# Side-chain substitutions in a minibinder against a DprA winged helix domain

Target, a DprA winged helix domain-containing protein from the Terrabacteria group (possibly one domain of it): MLLPNKLFSYSETALSKIPYVLEVLDEPLSPSEILHSIGGVLGGPLELIYALDILYALGEIRLIENEGRITRCSKK

Starting minibinder, 88 residues: QSAFDEIVLAALRFIREAKEAGAEGMIRFVPLFAKAAFEMDDDDEAEKALKKIKKEAMKRAKGNSKIRRMVKNLYKLFKKQLEERKKQ

Folding the sequences together gives this model.
Amino acid sequence: MLLPNKLFSYSETALSKIPYVLEVLDEPLSPSEILHSIGGVLGGPLELIYALDILYALGEIRLIENEGRITRCSKK
Amino acid sequence: QSAFDEIVLAALRFIREAKEAGAEGMIRFVPLFAKAAFEMDDDDEAEKALKKIKKEAMKRAKGNSKIRRMVKNLYKLFKKQLEERKKQ
């Protein structure tokens, strides 16, 4: 599995923020709702884009297309 | 903020389609677009970077009309974000 963190600045890596993103995804949320819920922790929208890209590549999140929302793959 | 939602959702759909097409190397274009639109200080350089990223991604997607269409859509969305940034 390719780890995308080799593509990012080490000081801005989304890996340290992933637990926070996963914590708020106890229910499906839009990207804006995620950003609002953890905004100060992530530092901004770019970091969230990176975190979501990583989570998606790892298979940890999925899209609910008709709602424009993101949810965890382990949620059933 | 619906503009941010559009960007993120388009990026995730692109990642999904690139993986399904066996073109996982194209996933790297998402963070490149995002850095240009959200982080580069110079607006003119950011716009040049977006155009350069699009050109390279279109070249890499030669022969895959769906992926090429998605690259064009990503470029459009990130350029729109850059234009909104310029108003601030």

The site is largely helical and hydrophobic. Binder helix 1 runs from target P31 and S32 to Y56, beside the acidic D53 and E65, while helix 2 covers target P45, L46, I49 and Y50. No binder here has been made or assayed; all structures and outcomes are computed. Each variant is built from and compared with the reference, the best design so far.

## 1. D5W/I15N/K19L

What D5W/I15N/K19L does is sharply reduce predicted binding. Binder W5 reaches target E65, G68 and R69 but gives up the aspartate's hydrogen bonds to S32. N15 loses contact with target Y56, L19 cannot hydrogen-bond to the A57 backbone, and the binder shifts. The loss cannot be assigned to any one substitution.

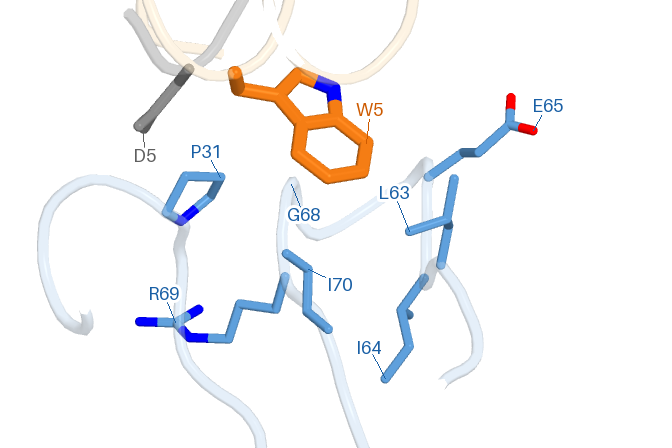
D5W near target P31, E65, G68 and R69, with the old side chain gray, the new one orange and target residues blue. Each close-up shows one of several predicted models, with close polar atoms joined by dashes; only those that persist from model to model count as bonds in the text.

## 2. R13M/R16N

With R13M/R16N, predicted binding suffers. Both binder arginines lose their salt bridges to target E65, while M13 rests against target L63 and N16 stays on Y56. Lost charge pairing may contribute, but the variant does not separate it from other effects of the new side chains.

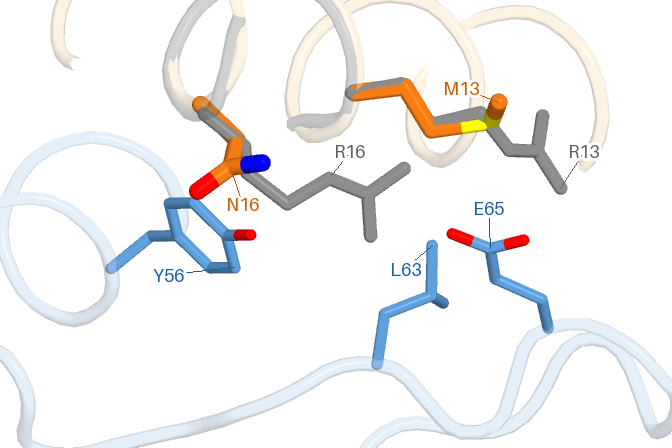
R13M and R16N with target Y56, L63 and E65.

## 3. V30N/A34V/F38I

Our model estimates that V30N/A34V/F38I diminishes binding. Binder F38 lies against target P45 and I49, whereas I38 only grazes I49. V34 adds contact with target L46, and position 30 stays peripheral. Losing the ring is a plausible cause, though the β-branched replacements may also suit the helix less well.

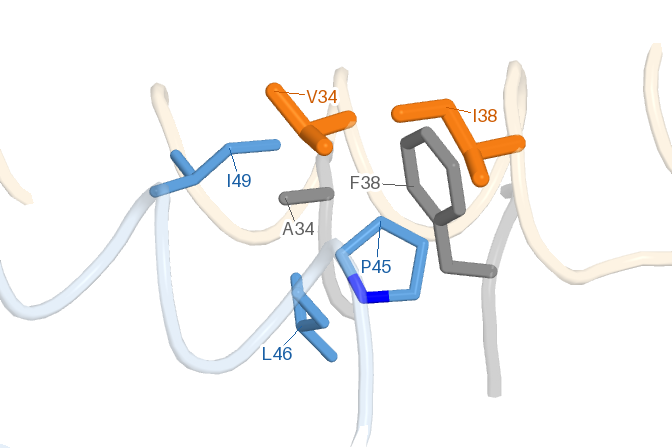
A34V and F38I with target P45, L46 and I49.

## 4. L32E/E39K

Modeling suggests that, upon L32E/E39K, the binder gains affinity, and this variant becomes the reference. Binder K39 keeps the contact with target L46 and adds a salt bridge to E47, which a glutamate would tend to repel. That makes E39K the likelier contributor, although L32E, with no persistent target contact, could act through the fold.

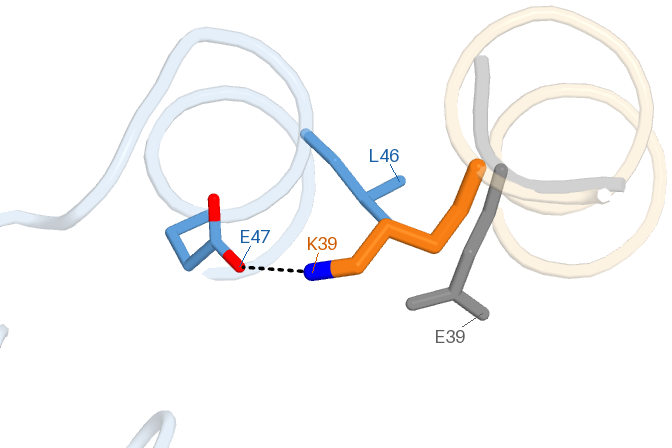
E39K with target L46 and E47.

## 5. L12F/F33L/F38Y

Introducing L12F/F33L/F38Y increases predicted affinity, and all three substitutions pass into the reference. Binder F12 keeps target Y56 and I70 and trades L63 for L52 and I61. Around it, binder V8, L9 and I15 gain target L52, L63 and A57, respectively, suggesting that the ring fills this hydrophobic pocket better. Y38 adds target L46, while L33 stays off the interface. The gain may be shared.

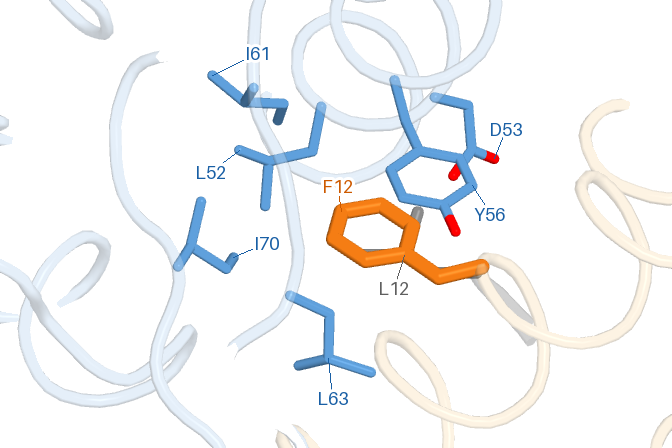
L12F among target L52, Y56, I61, L63 and I70.

## 6. D5F/K19M

What D5F/K19M does, in the model, is greatly weaken binding. Binder F5 touches target P31 and G68, and M19 touches A57, but the hydrogen bonds to target S32 and the A57 backbone are gone. Nonpolar contact appears to be a poor exchange at one or both positions.

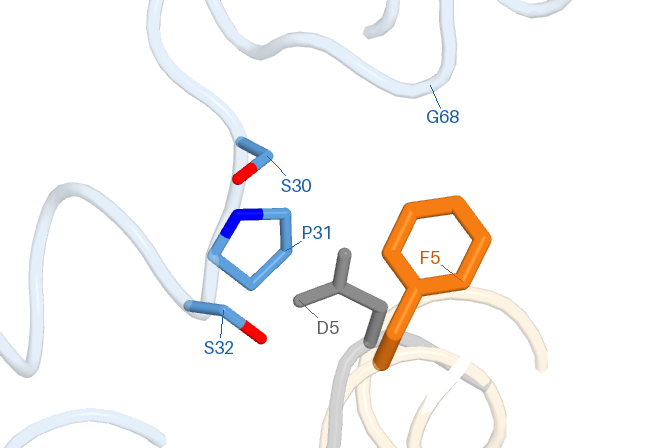
D5F with target S30, P31, S32 and G68.

## 7. F12L/K35R/K39E

As for F12L/K35R/K39E, computed binding declines. Restoring binder L12 removes the contacts with target L52 and I61, and the neighboring gains of variant 5 vanish too. E39 returns a negative charge to the vicinity of target E47, while position 35 remains marginal. The result supports F12, K39 or both.

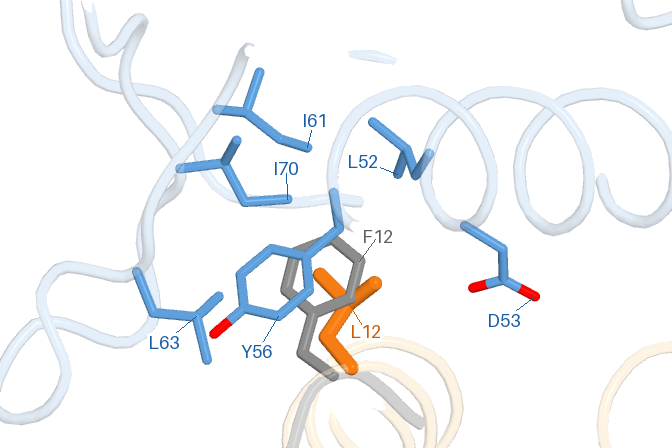
F12L among target L52, Y56, I61, L63 and I70.

## 8. D5Y/L9W/Y38W

Our model estimates that D5Y/L9W/Y38W lowers affinity. Binder W9 spreads onto target E65, G68, R69 and I70 and hydrogen-bonds to E65, while W38 keeps the tyrosine's partners. However, Y5 forfeits the bonds to target S32, and binder V8 and A34 part from target L52 and I49. The added bulk may disturb close packing elsewhere.

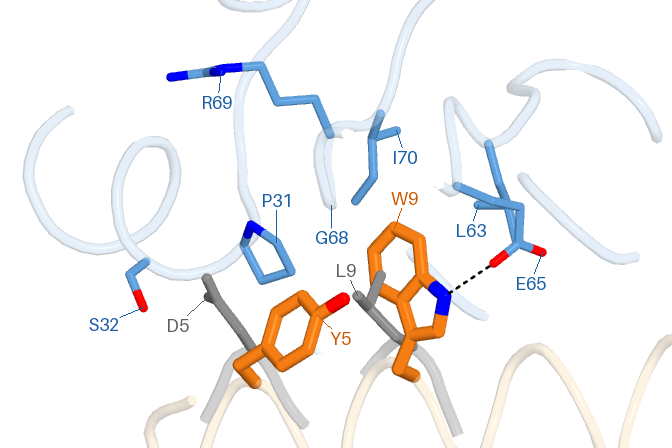
L9W and D5Y with target P31, S32, L63, E65 and G68.

## 9. D5Y/V8M/L9M

Modeling suggests that, upon D5Y/V8M/L9M, the binder loses much of its affinity. Y5 again lacks the hydrogen bonds to target S32. The methionines reach target I49 and G68, but binder F12 and I15 lose target I61 and A57. Larger residues here may prevent helix 1 from seating evenly.

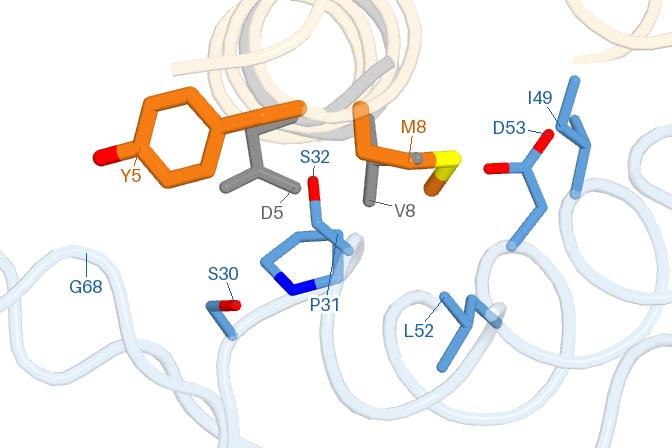
D5Y and V8M with target P31, S32, I49 and L52.

## 10. R16D/E24Q

Introducing R16D/E24Q leaves predicted affinity about unchanged, and the reference stands. Binder D16 stays against target Y56 and hydrogen-bonds to it, while Q24 makes no lasting contact. Positions 13 and 16 both lose their salt bridges to target E65, so these pairs seem dispensable, or else the new bond compensates.

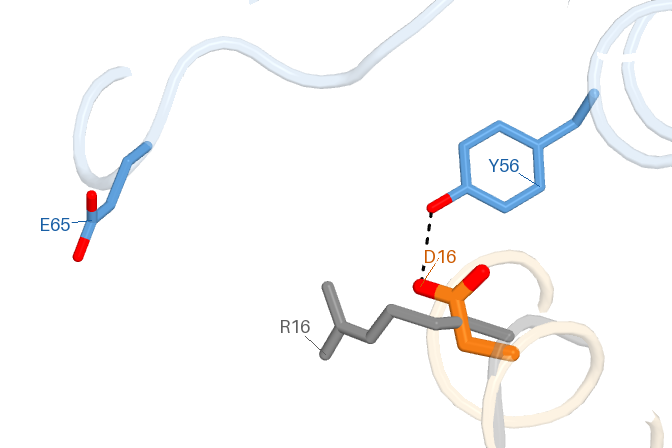
R16D with target Y56 and E65.

## 11. S2L/R13V/I15D

What S2L/R13V/I15D does is cut predicted binding severely. Binder D15 puts a carboxylate beside target D53, where isoleucine offered a nonpolar surface to D53, Y56 and A57. Repulsion is a likely cause. In addition, V13 cannot pair with target E65, and binder V8 and F12 lose target L52. Binder L2 has no stable contact.

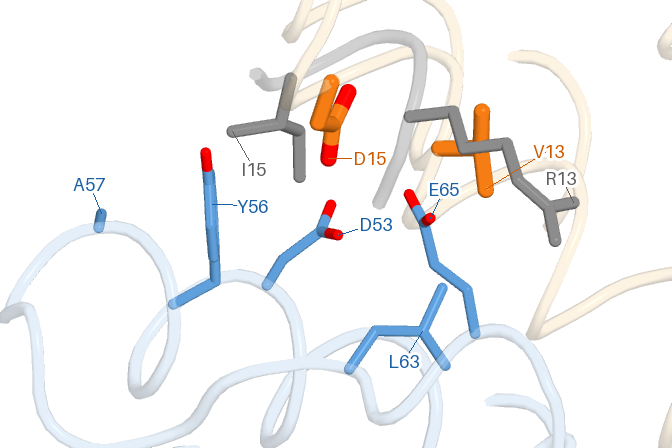
I15D and R13V with target D53, Y56, A57, L63 and E65.

## 12. F4W/I15P/V30M

With F4W/I15P/V30M, predicted binding suffers heavily. The model finds no reliable placement for the binder, so the new contacts cannot be read. Proline probably disrupts helix 1, and tryptophan may overfill the space that binder F4 occupies among target P31, L35, P45, L48 and I49.

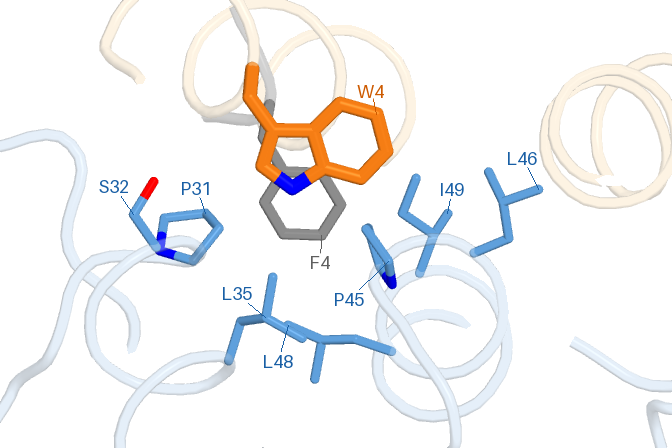
F4W with target P31, L35, P45, L48 and I49.

## 13. D5L/F12W

Our model estimates that D5L/F12W greatly diminishes binding. Binder W12 touches more of the pocket and hydrogen-bonds to target D53, but L5 cannot bond to S32. Binder R13, I15 and A34 also lose target E65, A57 and I49, respectively. The richer contacts at position 12 apparently do not offset these losses.

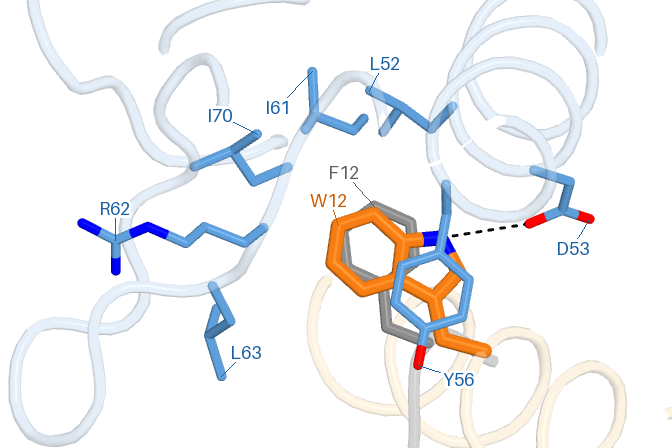
F12W among target L52, D53, Y56, I61, L63 and I70.

## 14. D5N/I27V

Modeling suggests that, upon D5N/I27V, affinity falls steeply. Binder N5 keeps the hydrogen bond to the backbone of target S32 but not to its side chain, and the shorter V27 no longer reaches target L7. Binder I15 and K19 let go of target A57, and A34 of I49. These conservative substitutions seem to loosen both helices.

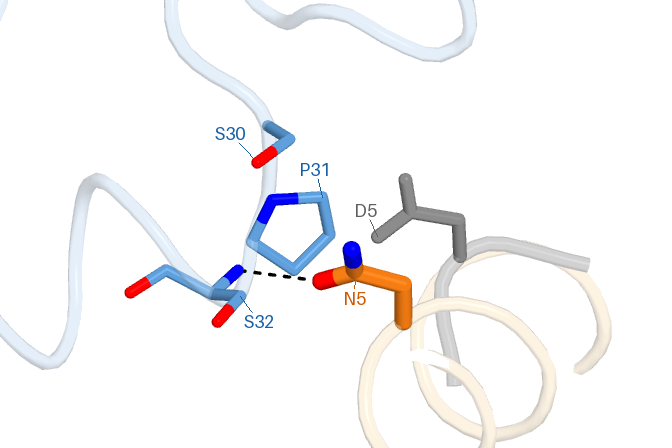
D5N with target S30, P31 and S32.

## 15. D5L/A11T/F78A

Introducing D5L/A11T/F78A leaves computed affinity roughly as it was, so the reference is kept. The hydrogen bonds to target S32 and salt bridges to E65 disappear, but binder T11 now bonds to target D53, and the backbone of binder P31 to target Y50. Binder A78 is off the interface. The new bonds may compensate, and D5 is evidently replaceable in some contexts.

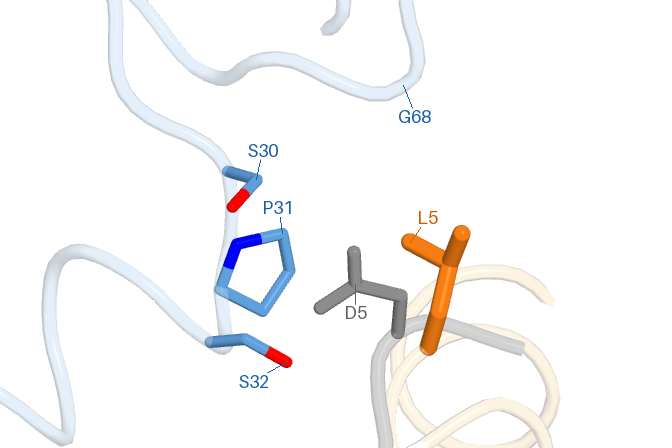
D5L with target S30, P31, S32 and G68.

## 16. D5N/F12A

What D5N/F12A does, by prediction, is strongly reduce binding. Here binder N5 preserves the hydrogen bonds to target S32, whereas A12 loses target L52, I61 and I70 and touches only Y56 and L63. An underfilled pocket is the likeliest explanation, although the lost charge at position 5 may also matter.

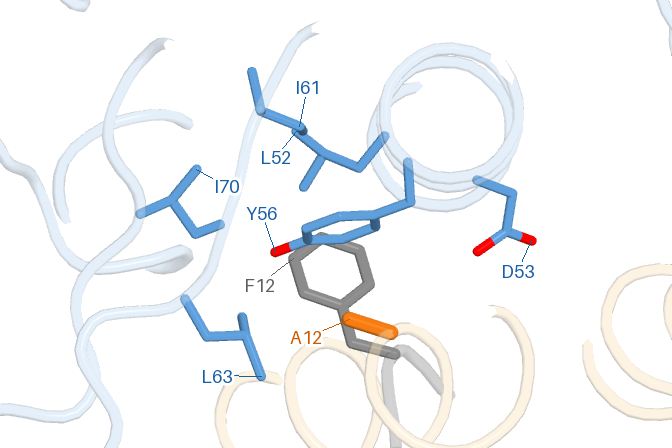
F12A among target L52, Y56, I61, L63 and I70.

## 17. F12L/R16D/K35E

In the case of F12L/R16D/K35E, modeled binding weakens. Binder L12 loses target I61, and binder V8, L9 and Y38 lose target L52, L63 and L46. D16 gives up the salt bridge to target E65, and E35 stays at the fringe. Since R16D is tolerated in variant 10, the smaller residue at position 12 is a reasonable suspect, though K35E is not excluded.

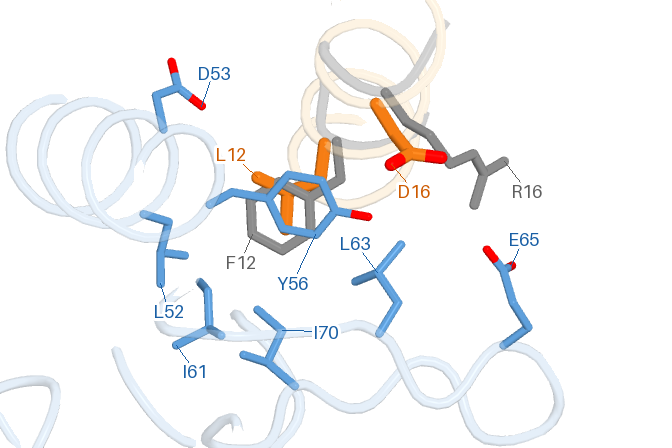
F12L and R16D with target L52, Y56, I61, E65 and I70.

## 18. F12W/R13K

Our model estimates that F12W/R13K makes little difference to binding, and the reference is retained. Binder W12 adds target D53 and L63, while K13 loses E65. The binder shifts, with D5 gaining a hydrogen bond to target S30 and F4, V8 and L9 losing some of their partners. Tryptophan thus seems tolerated without benefit, which points to D5L, or the combination, in variant 13.

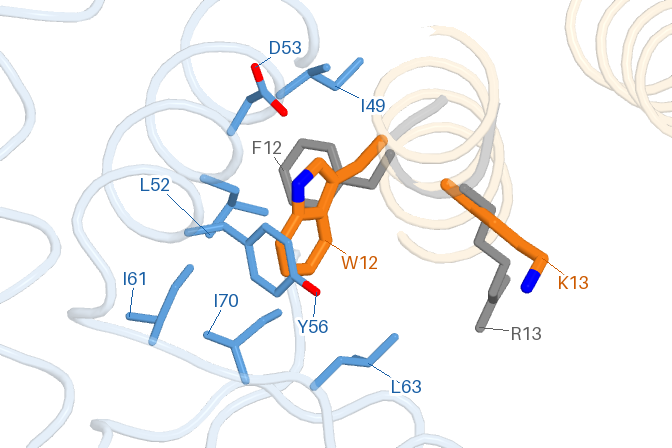
F12W and R13K, with the old binder laid onto the new pose, near target L52, D53, Y56, I61 and L63.

## Best design and what the target favors

The best design is variant 5, which carries L12F/L32E/F33L/F38Y/E39K. Its interface is modeled with confidence, and it is predicted to bind far better than the starting design.

Final sequence: QSAFDEIVLAAFRFIREAKEAGAEGMIRFVPELAKAAYKMDDDDEAEKALKKIKKEAMKRAKGNSKIRRMVKNLYKLFKKQLEERKKQ

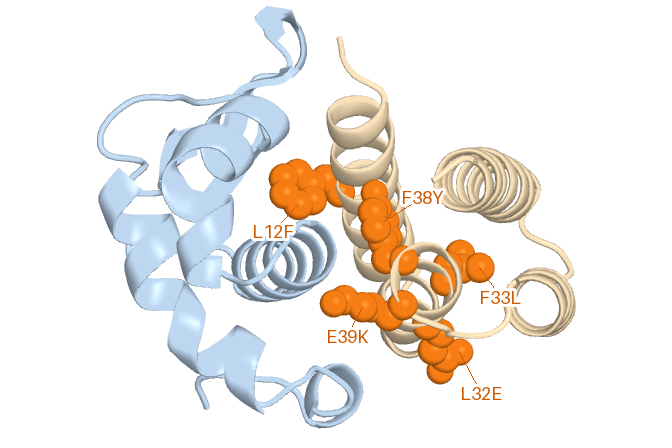
The final complex, with the target pale blue, the binder pale orange and side chains that differ from the start as orange spheres.

The predictions favor a hydrophobic face on binder helix 1, formed by F4, V8, L9, F12 and I15. Position 12 prefers an aromatic ring against target L52, Y56, I61 and I70, and phenylalanine suffices. Aspartate is the safest choice at position 5, where it hydrogen-bonds to target S32: every variant replacing it fares worse except one that gains polar contacts elsewhere. Binder K19 supplies a bond to the target A57 backbone, while the salt bridges from R13 and R16 to target E65 appear more negotiable.

On helix 2, the predictions favor an aromatic residue at position 38 over target P45, L46 and I49, and lysine at 39 near target E47, although that salt bridge comes and goes and is absent from the final model. They disfavor a small residue at 12, polar residues or proline at 15, and added bulk around positions 5, 8 and 9. Because every variant combines substitutions, each of these preferences remains an inference.